Interviewer: What is the target?

Designer: A nucleotidyltransferase domain-containing protein from Campylobacter, possibly just one domain of it. The site spans helices and a neighbouring strand, mixing hydrophobic and charged side chains. Every structure and outcome here is computed, not measured.

Interviewer: The target sequence is: MATKNEILTLLKTIKQDYQNFGLSKIGLIGSYAKGTYKENSDIDIIFDVTDELDELSKSDDKCALAYLDMMCDIKNRVELKFNKSVDVVDTGGLQPLRVRELFVKDAIYA

The starting binder, a nanobody numbered sequentially along its chain, is: QVQLQESGGGLVQAGGSLRLSCAASGNIFSDILAGWYRQAPGKERELVAGISSSDSTGYADSVKGRFTISRDNAKNTVYLQMNSLKPEDTAVYYCAVIMLYNDPGIFPRLYWGQGTQVTVSS

Structure prediction before any mutation:
């Protein structure tokens, strides 16, 4: 069974791989962050991006497609390593700050 | 909750055409970012076509001029029209979608299909 620390170690590598593209934070939420995960629990991954990448992913088509490819790569790498279903969510951007704060309050970042 | 189902794959002779569909169940709107990926045996996954929320498209060099991505927002469906198919196009094709919704509490989230096989014979 995958552990929180094993997942966070892979997320640190992913963060380094995409840091120059604009991946600023990546972490866990849900059952793995809370320590309540079970054998059948999904891995819930959240990430933030720089303001530059956030803007470009919505206004520049090449950047938008690279952003999609990054999210797909995160999902596929974590699923392949741990053989578990993975959700990937961008928690940055233009969301009301209060809603974002409630969503990420228990997050554990790599 | 959104689920994606790819369809339209199959066996086709070189030079032929196929149209893949990616139908979404659930609440998907025009503010999506979608792409088609493929993975051949022993190869890494490859993004072959993408479409932005403004309907701008991008293609891998290996498929430019032969493949066309499009969407029909009324049907919650993304398409890949594949023409002039080559044996090198043989792969499992996957649909990936990101919802770029601006509603409170809804963040961009990746949805990924289960794949449909495309086989191009000589």
């Amino acid at each position: 069974m995958a552990t929180k620390n094993e997942i966070l170690t892979l997320l640190k590598t992913i963060k380094q791989d995409y840091q120059n593209f604009g991946l600023s934070k990546i972490g866990l939420i849900g059952s793995y962050a809370k320590g309540t995960y079970k054998e059948n629990s999904d891995i819930d991954i959240i990430f933030d991006v720089t303001d530059e990448l956030d803007e470009l992913s919505k206004s520049d088509d090449k950047c938008a497609l690279a952003y999609l490819d990054m999210m797909c790569d995160i999902k596929n790498r974590v699923e392949l390593k741990f053989n578990k279903s993975v959700d990937v969510v961008d928690t940055g951007g233009l969301q009301p700050l209060r809603v974002r704060e409630l969503f990420v309050k228990d997050a554990i970042y790599a | 909750q959104v689920q994606l189902q790819e369809s339209g794959g199959g066996l086709v002779q070189a030079g032929g055409s196929l149209r893949l569909s990616c139908a979404a169940s659930g609440n998907i709107f025009s503010d999506i970012l979608a792409g088609w990926y493929r993975q051949a045996p022993g190869k890494e996954r490859e993004l072959v076509a993408g479409i932005s929320s403004s309907d701008s498209t991008g293609y891998a060099d290996s498929v430019k001029g032969r493949f066309t991505i499009s969407r029909d927002n009324a049907k919650n469906t993304v398409y890949l029209q594949m023409n002039s198919l080559k044996p090198e196009d043989t792969a499992v094709y996957y649909c990936a979608v990101i919802m770029l919704y601006n509603d409170p509490g809804i963040f961009p989230r990746l949805y990924w299909g289960q794949g449909t096989q495309v086989t191009v014979s000589s």

Each step edits the working design, the best so far. First is p.Leu110Glu, in CDR3. The binder's leucine rests against target Met71, Cys72 and Lys75, with a backbone hydrogen bond to Val88. Is predicted binding stronger or weaker?

Designer: Much weaker, and no reliable pose emerges. A charge is probably unwelcome on that largely hydrophobic patch.

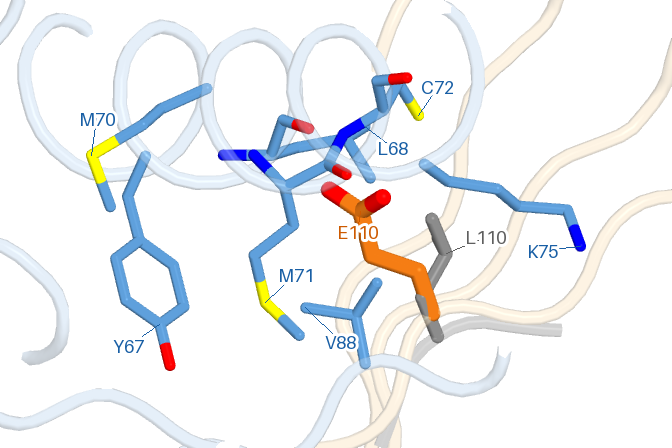
The p.Leu110Glu variant laid onto the earlier pose near target Met71, Cys72 and Lys75, with the old side chain gray, the new orange and target residues blue. Throughout, dashed lines are the polar contacts of just the one model drawn; the text follows the consensus of the predictions, so the two can differ.

Interviewer: Does p.Pro104Gly + p.Phe107Lys damage the interface? In CDR3, Pro104 meets target Pro96, while Phe107 nestles among target Val89, Thr91, Gln95, Arg100 and Phe103.

Designer: Yes, predicted binding suffers badly, and the binder's placement becomes uncertain. Losing the aromatic ring or loosening the loop could each be responsible.

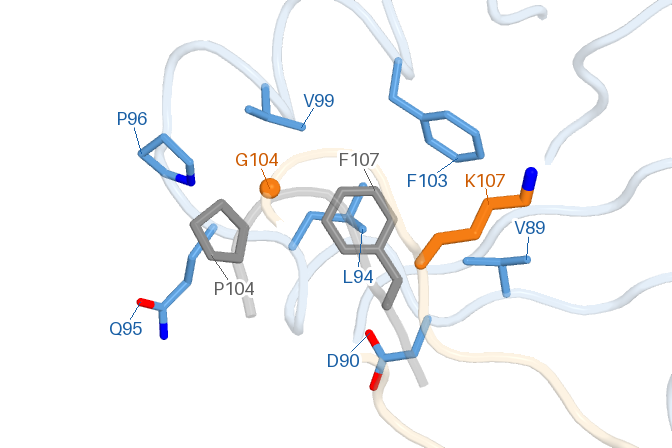
The p.Pro104Gly + p.Phe107Lys edits near target Val89, Pro96 and Phe103.

Interviewer: Would p.Ala34Pro be a setback? This CDR1 alanine only grazes target Leu68.

Designer: Yes, modelled binding worsens sharply, with no trustworthy pose. So faint a contact can't explain that; proline may distort the binder's own backbone.

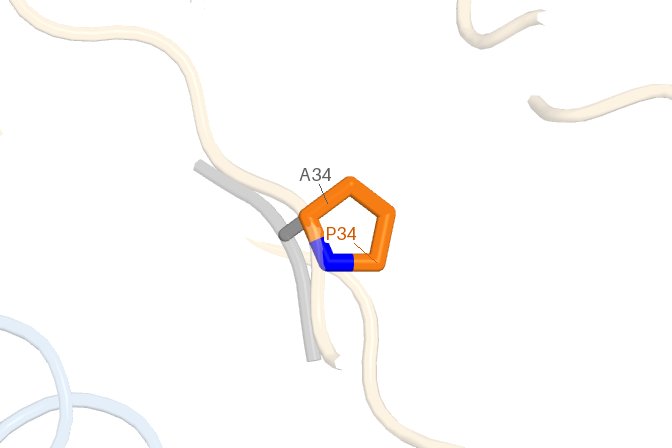
The p.Ala34Pro variant laid onto the earlier pose.

Interviewer: In CDR2, Ser56 lies against target Asp61 and hydrogen-bonds to it. Should p.Ser56Gly bind worse than the working design?

Designer: No, it is predicted to bind better, and we carry it forward. Glycine hardly reaches Asp61, so its contacts don't explain the gain. Perhaps the loop settles more easily.

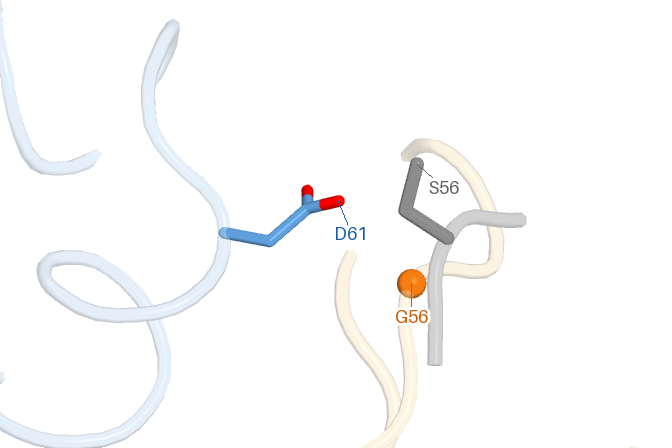
The p.Ser56Gly edit beside target Asp61.

Interviewer: Is binding diminished by p.Tyr101Phe + p.Leu110Asn? CDR3's Tyr101 just brushes target Lys58, and Leu110 covers the target's Met71 patch.

Designer: Yes, greatly diminished in the prediction, with no dependable pose. I suspect the loss of leucine, given the glutamate result, but these edits aren't separated.

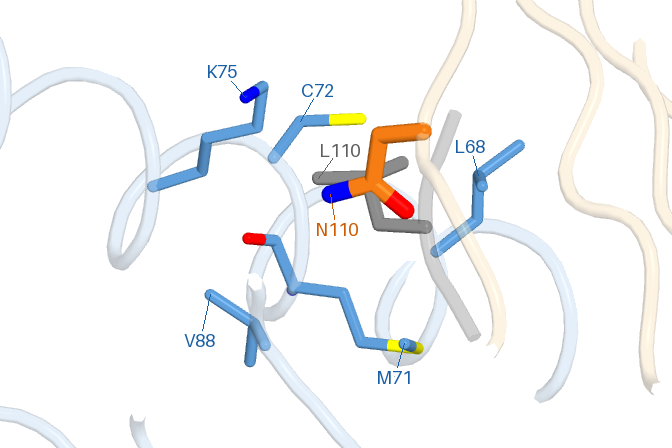
The p.Leu110Asn edit near target Met71, Cys72 and Lys75.

Interviewer: Is p.Arg109Asn bad news? This CDR3 arginine forms a salt bridge with target Asp87 and leans on Val89.

Designer: Yes, expected binding falls steeply. Asparagine only skims target Met71, Val88 and Val89, and binder Pro108 loses its packing and backbone hydrogen bond with target Asp90. The salt bridge likely anchors this stretch along the target's strand.

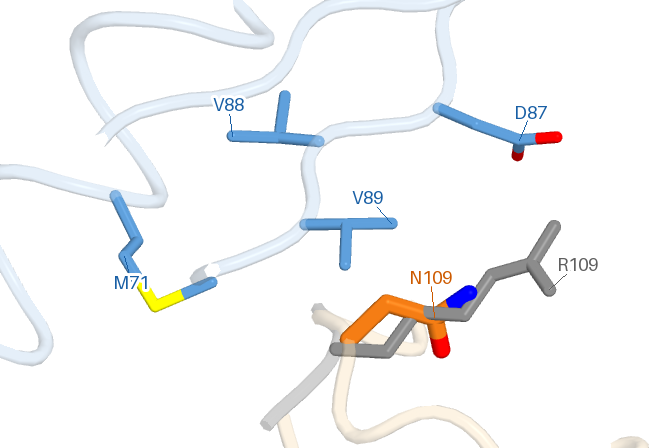
The p.Arg109Asn edit near target Asp87, Val88 and Val89.

Interviewer: Next is p.Ile98Glu + p.Phe107Trp. CDR3's Ile98 contacts target Tyr67, Leu68 and Met71; Phe107 now sits on target Val89 and Phe103. Stronger or weaker?

Designer: Far weaker, as modelled. Glutamate hydrogen-bonds to target Tyr67 but approaches the similarly charged Asp90. Tryptophan trades target Val89 for Leu94, and binder Pro108 stops packing against Asp90. Repulsion, bulk or both could be responsible.

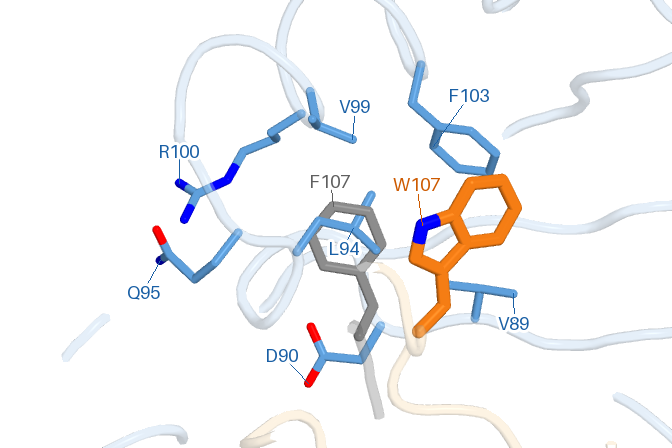
The p.Phe107Trp edit near target Val89, Leu94 and Phe103.

Interviewer: Does p.Leu110Gln, replacing the leucine on target Met71, Cys72 and Lys75, harm the interface?

Designer: Yes, predicted binding suffers severely, again without a convincing pose. Even an uncharged polar replacement fares poorly, suggesting this patch needs hydrophobic cover.

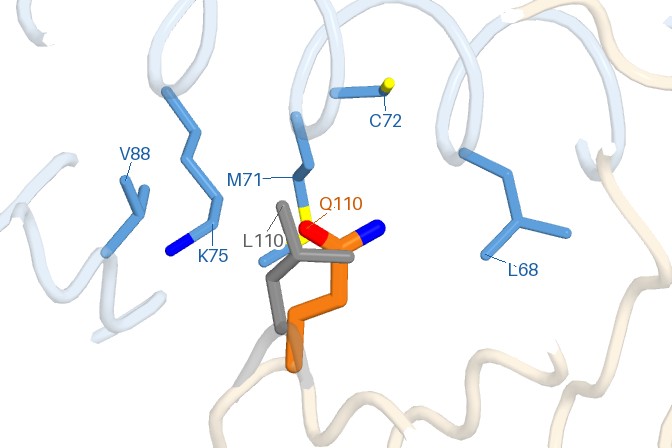
The p.Leu110Gln edit near target Met71, Cys72 and Lys75.

Interviewer: Would p.Phe107Tyr, adding a hydroxyl to the ring on target Val89 and Phe103, set us back?

Designer: Yes, computed binding worsens. Tyrosine keeps Phe103 but swaps Val89 for target Leu94. The hydroxyl may shift the ring from its preferred seat.

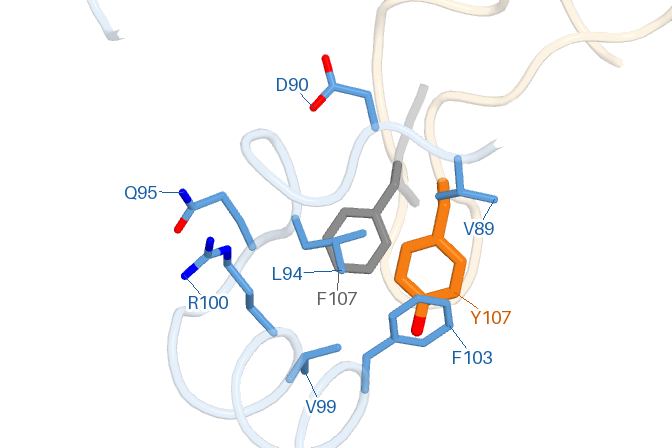
The p.Phe107Tyr edit near target Val89, Leu94 and Phe103.

Interviewer: CDR2's Ser52 hydrogen-bonds to target Asp61 and rests against it. Should we expect p.Ser52Asn to bind worse?

Designer: Yes, it is predicted to trail the working design. Asparagine keeps the bond but loses the packing, and binder Ser54 loses its own bond to Asp61. The longer side chain may fit awkwardly.

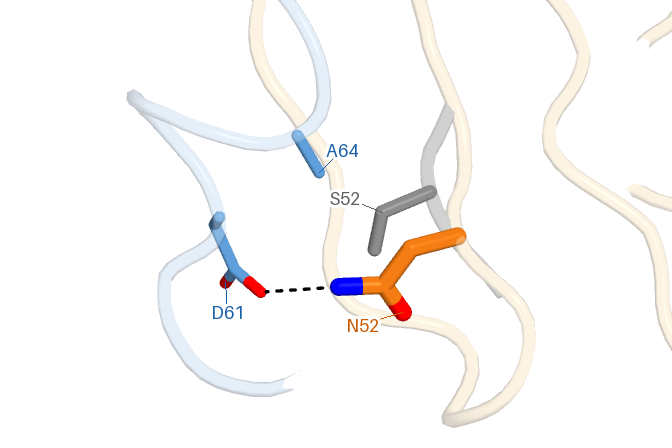
The p.Ser52Asn edit near target Asp61 and Ala64.

Interviewer: Does p.Ser54Glu, removing that neighbouring serine's hydrogen bond to target Asp61, diminish binding?

Designer: No, predicted binding is essentially undiminished, and serine stays. Glutamate makes only glancing contact with target Lys58, so that bond appears dispensable.

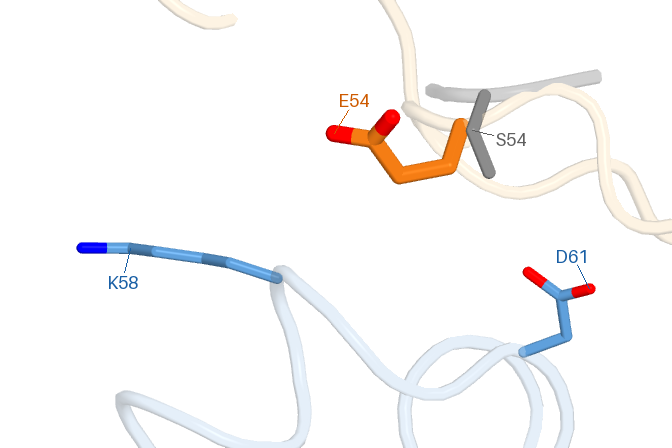
The p.Ser54Glu edit near target Lys58 and Asp61.

Interviewer: Is p.Ser52Thr bad news for the serine's packing and hydrogen bond with target Asp61?

Designer: No, good news: modelled binding rises, and threonine joins the working design. It preserves both and also reaches target Leu65, probably through its added methyl group.

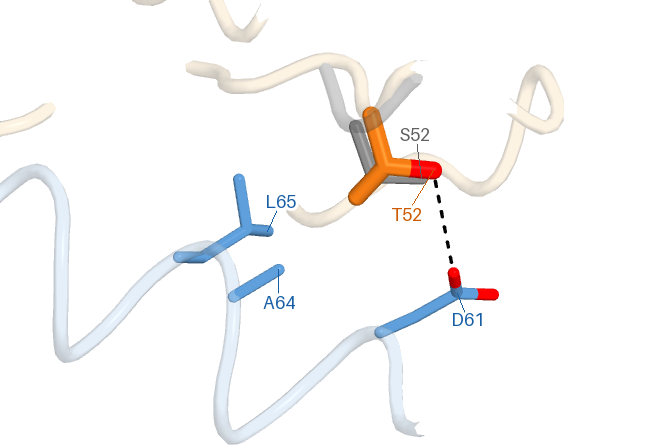
The p.Ser52Thr edit near target Asp61, Ala64 and Leu65.

Interviewer: Now p.Phe107Tyr + p.Pro108Lys. Phe107 currently touches target Val89, Thr91, Arg100 and Phe103; Pro108 rests on target Asp90, bonding backbone to backbone. Stronger or weaker?

Designer: Neither; predicted binding is about equal, so neither edit is kept. Tyrosine contacts target Val89 and Leu94. Lysine retains the backbone bond and adds a salt bridge to target Asp54, possibly offsetting a cost from tyrosine.

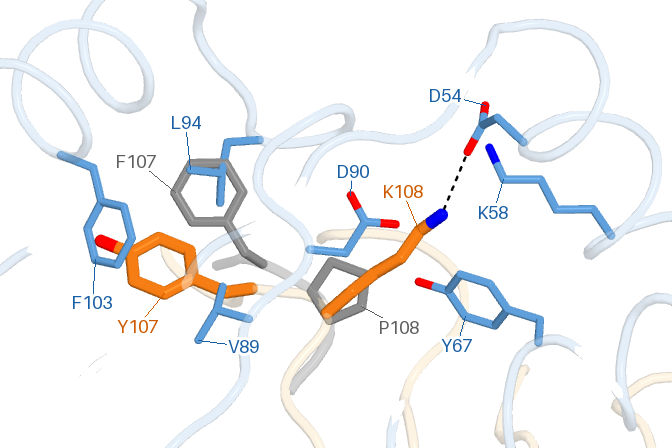
The p.Phe107Tyr + p.Pro108Lys edits near target Asp54, Val89, Asp90 and Leu94.

Interviewer: CDR2's Thr57 scarcely meets target Leu65. Does p.Thr57Ser damage the interface?

Designer: No, binding is expected to hold about level, and threonine stays. Serine is equally peripheral, which may explain it, although the binder's framework Leu47 gains contact with target Asp69.

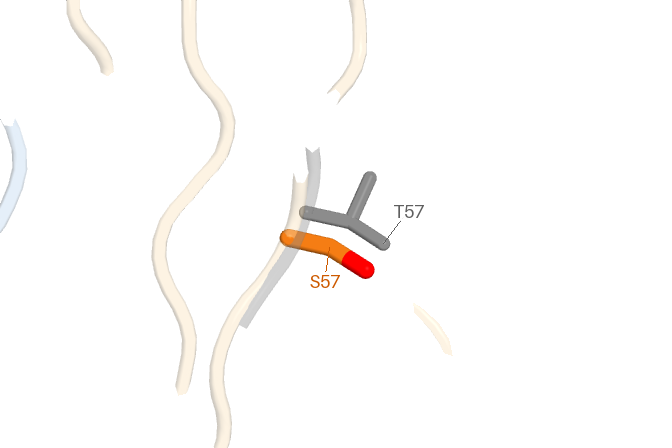
The p.Thr57Ser edit in close-up.

Interviewer: Would p.Ile98Val + p.Pro108Lys move us backward? Ile98 lies against target Tyr67, Leu68 and Met71, and Pro108 against target Asp90.

Designer: No, it is a predicted advance, and both edits are kept. Valine retains only Met71. Lysine keeps the backbone bond to Asp90 and bridges to target Asp54, despite the like charge of target Lys58 nearby. That bridge plausibly helps, but neither edit is tested alone.

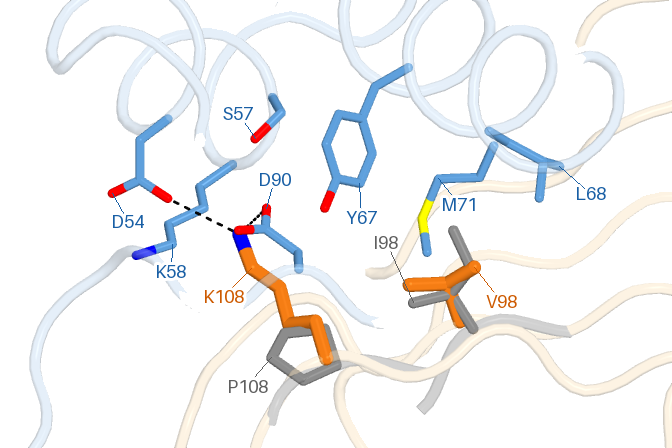
The p.Ile98Val + p.Pro108Lys edits near target Asp54, Lys58, Met71 and Asp90.

Interviewer: CDR3's Gly105 has no lasting contact with the target. Should p.Gly105Val bind worse?

Designer: No, about the same by prediction, so glycine remains. Valine meets target Val99 while binder Phe107 loses target Thr91, perhaps an even trade.

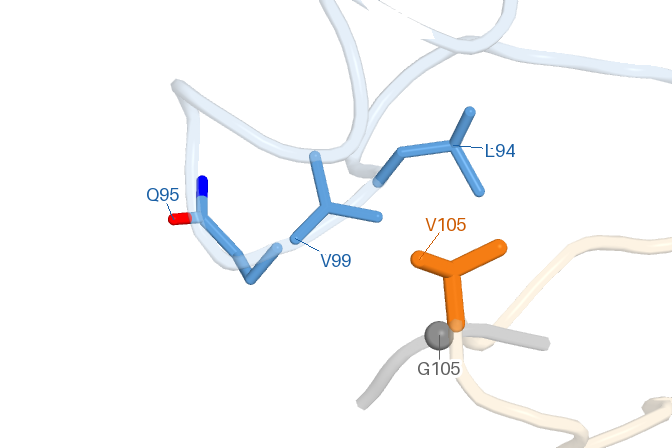
The p.Gly105Val edit near target Leu94, Gln95 and Val99.

Interviewer: Which design comes out best?

Designer: The one carrying p.Ser52Thr + p.Ser56Gly + p.Ile98Val + p.Pro108Lys. It is predicted to bind far better than the start, with a confidently modelled interface.

Its sequence is: QVQLQESGGGLVQAGGSLRLSCAASGNIFSDILAGWYRQAPGKERELVAGITSSDGTGYADSVKGRFTISRDNAKNTVYLQMNSLKPEDTAVYYCAVVMLYNDPGIFKRLYWGQGTQVTVSS

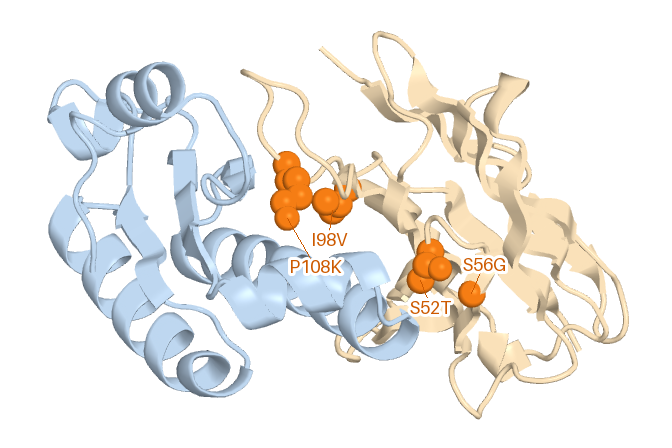
The final complex, with the target pale blue, the binder pale orange and side chains differing from the start as orange spheres.

Interviewer: So what does this target want from a binder?

Designer: The predictions favor a CDR3 that hydrogen-bonds through its backbone to target Val88 and Asp90. They favor hydrophobic Leu110 over target Met71 and Cys72, Phe107 against target Val89 and Phe103, and positive Arg109 facing target Asp87. Lys108, reaching target Asp54, does well when paired with hydrophobic Val98.

In CDR2, they favor threonine at 52, serving target Asp61 and Leu65, and glycine at 56. Binder Leu33, Tyr37, Arg45 and Trp112 also contact the helical face, though their importance is untested. Binder positions 54, 57 and 105 tolerate the replacements tried.

They disfavor polar side chains at binder position 110, asparagine at 52 or 109, proline at 34 and tyrosine alone at 107. Lysine or tryptophan at 107 and glutamate at 98 also look risky, though each appears only alongside another edit.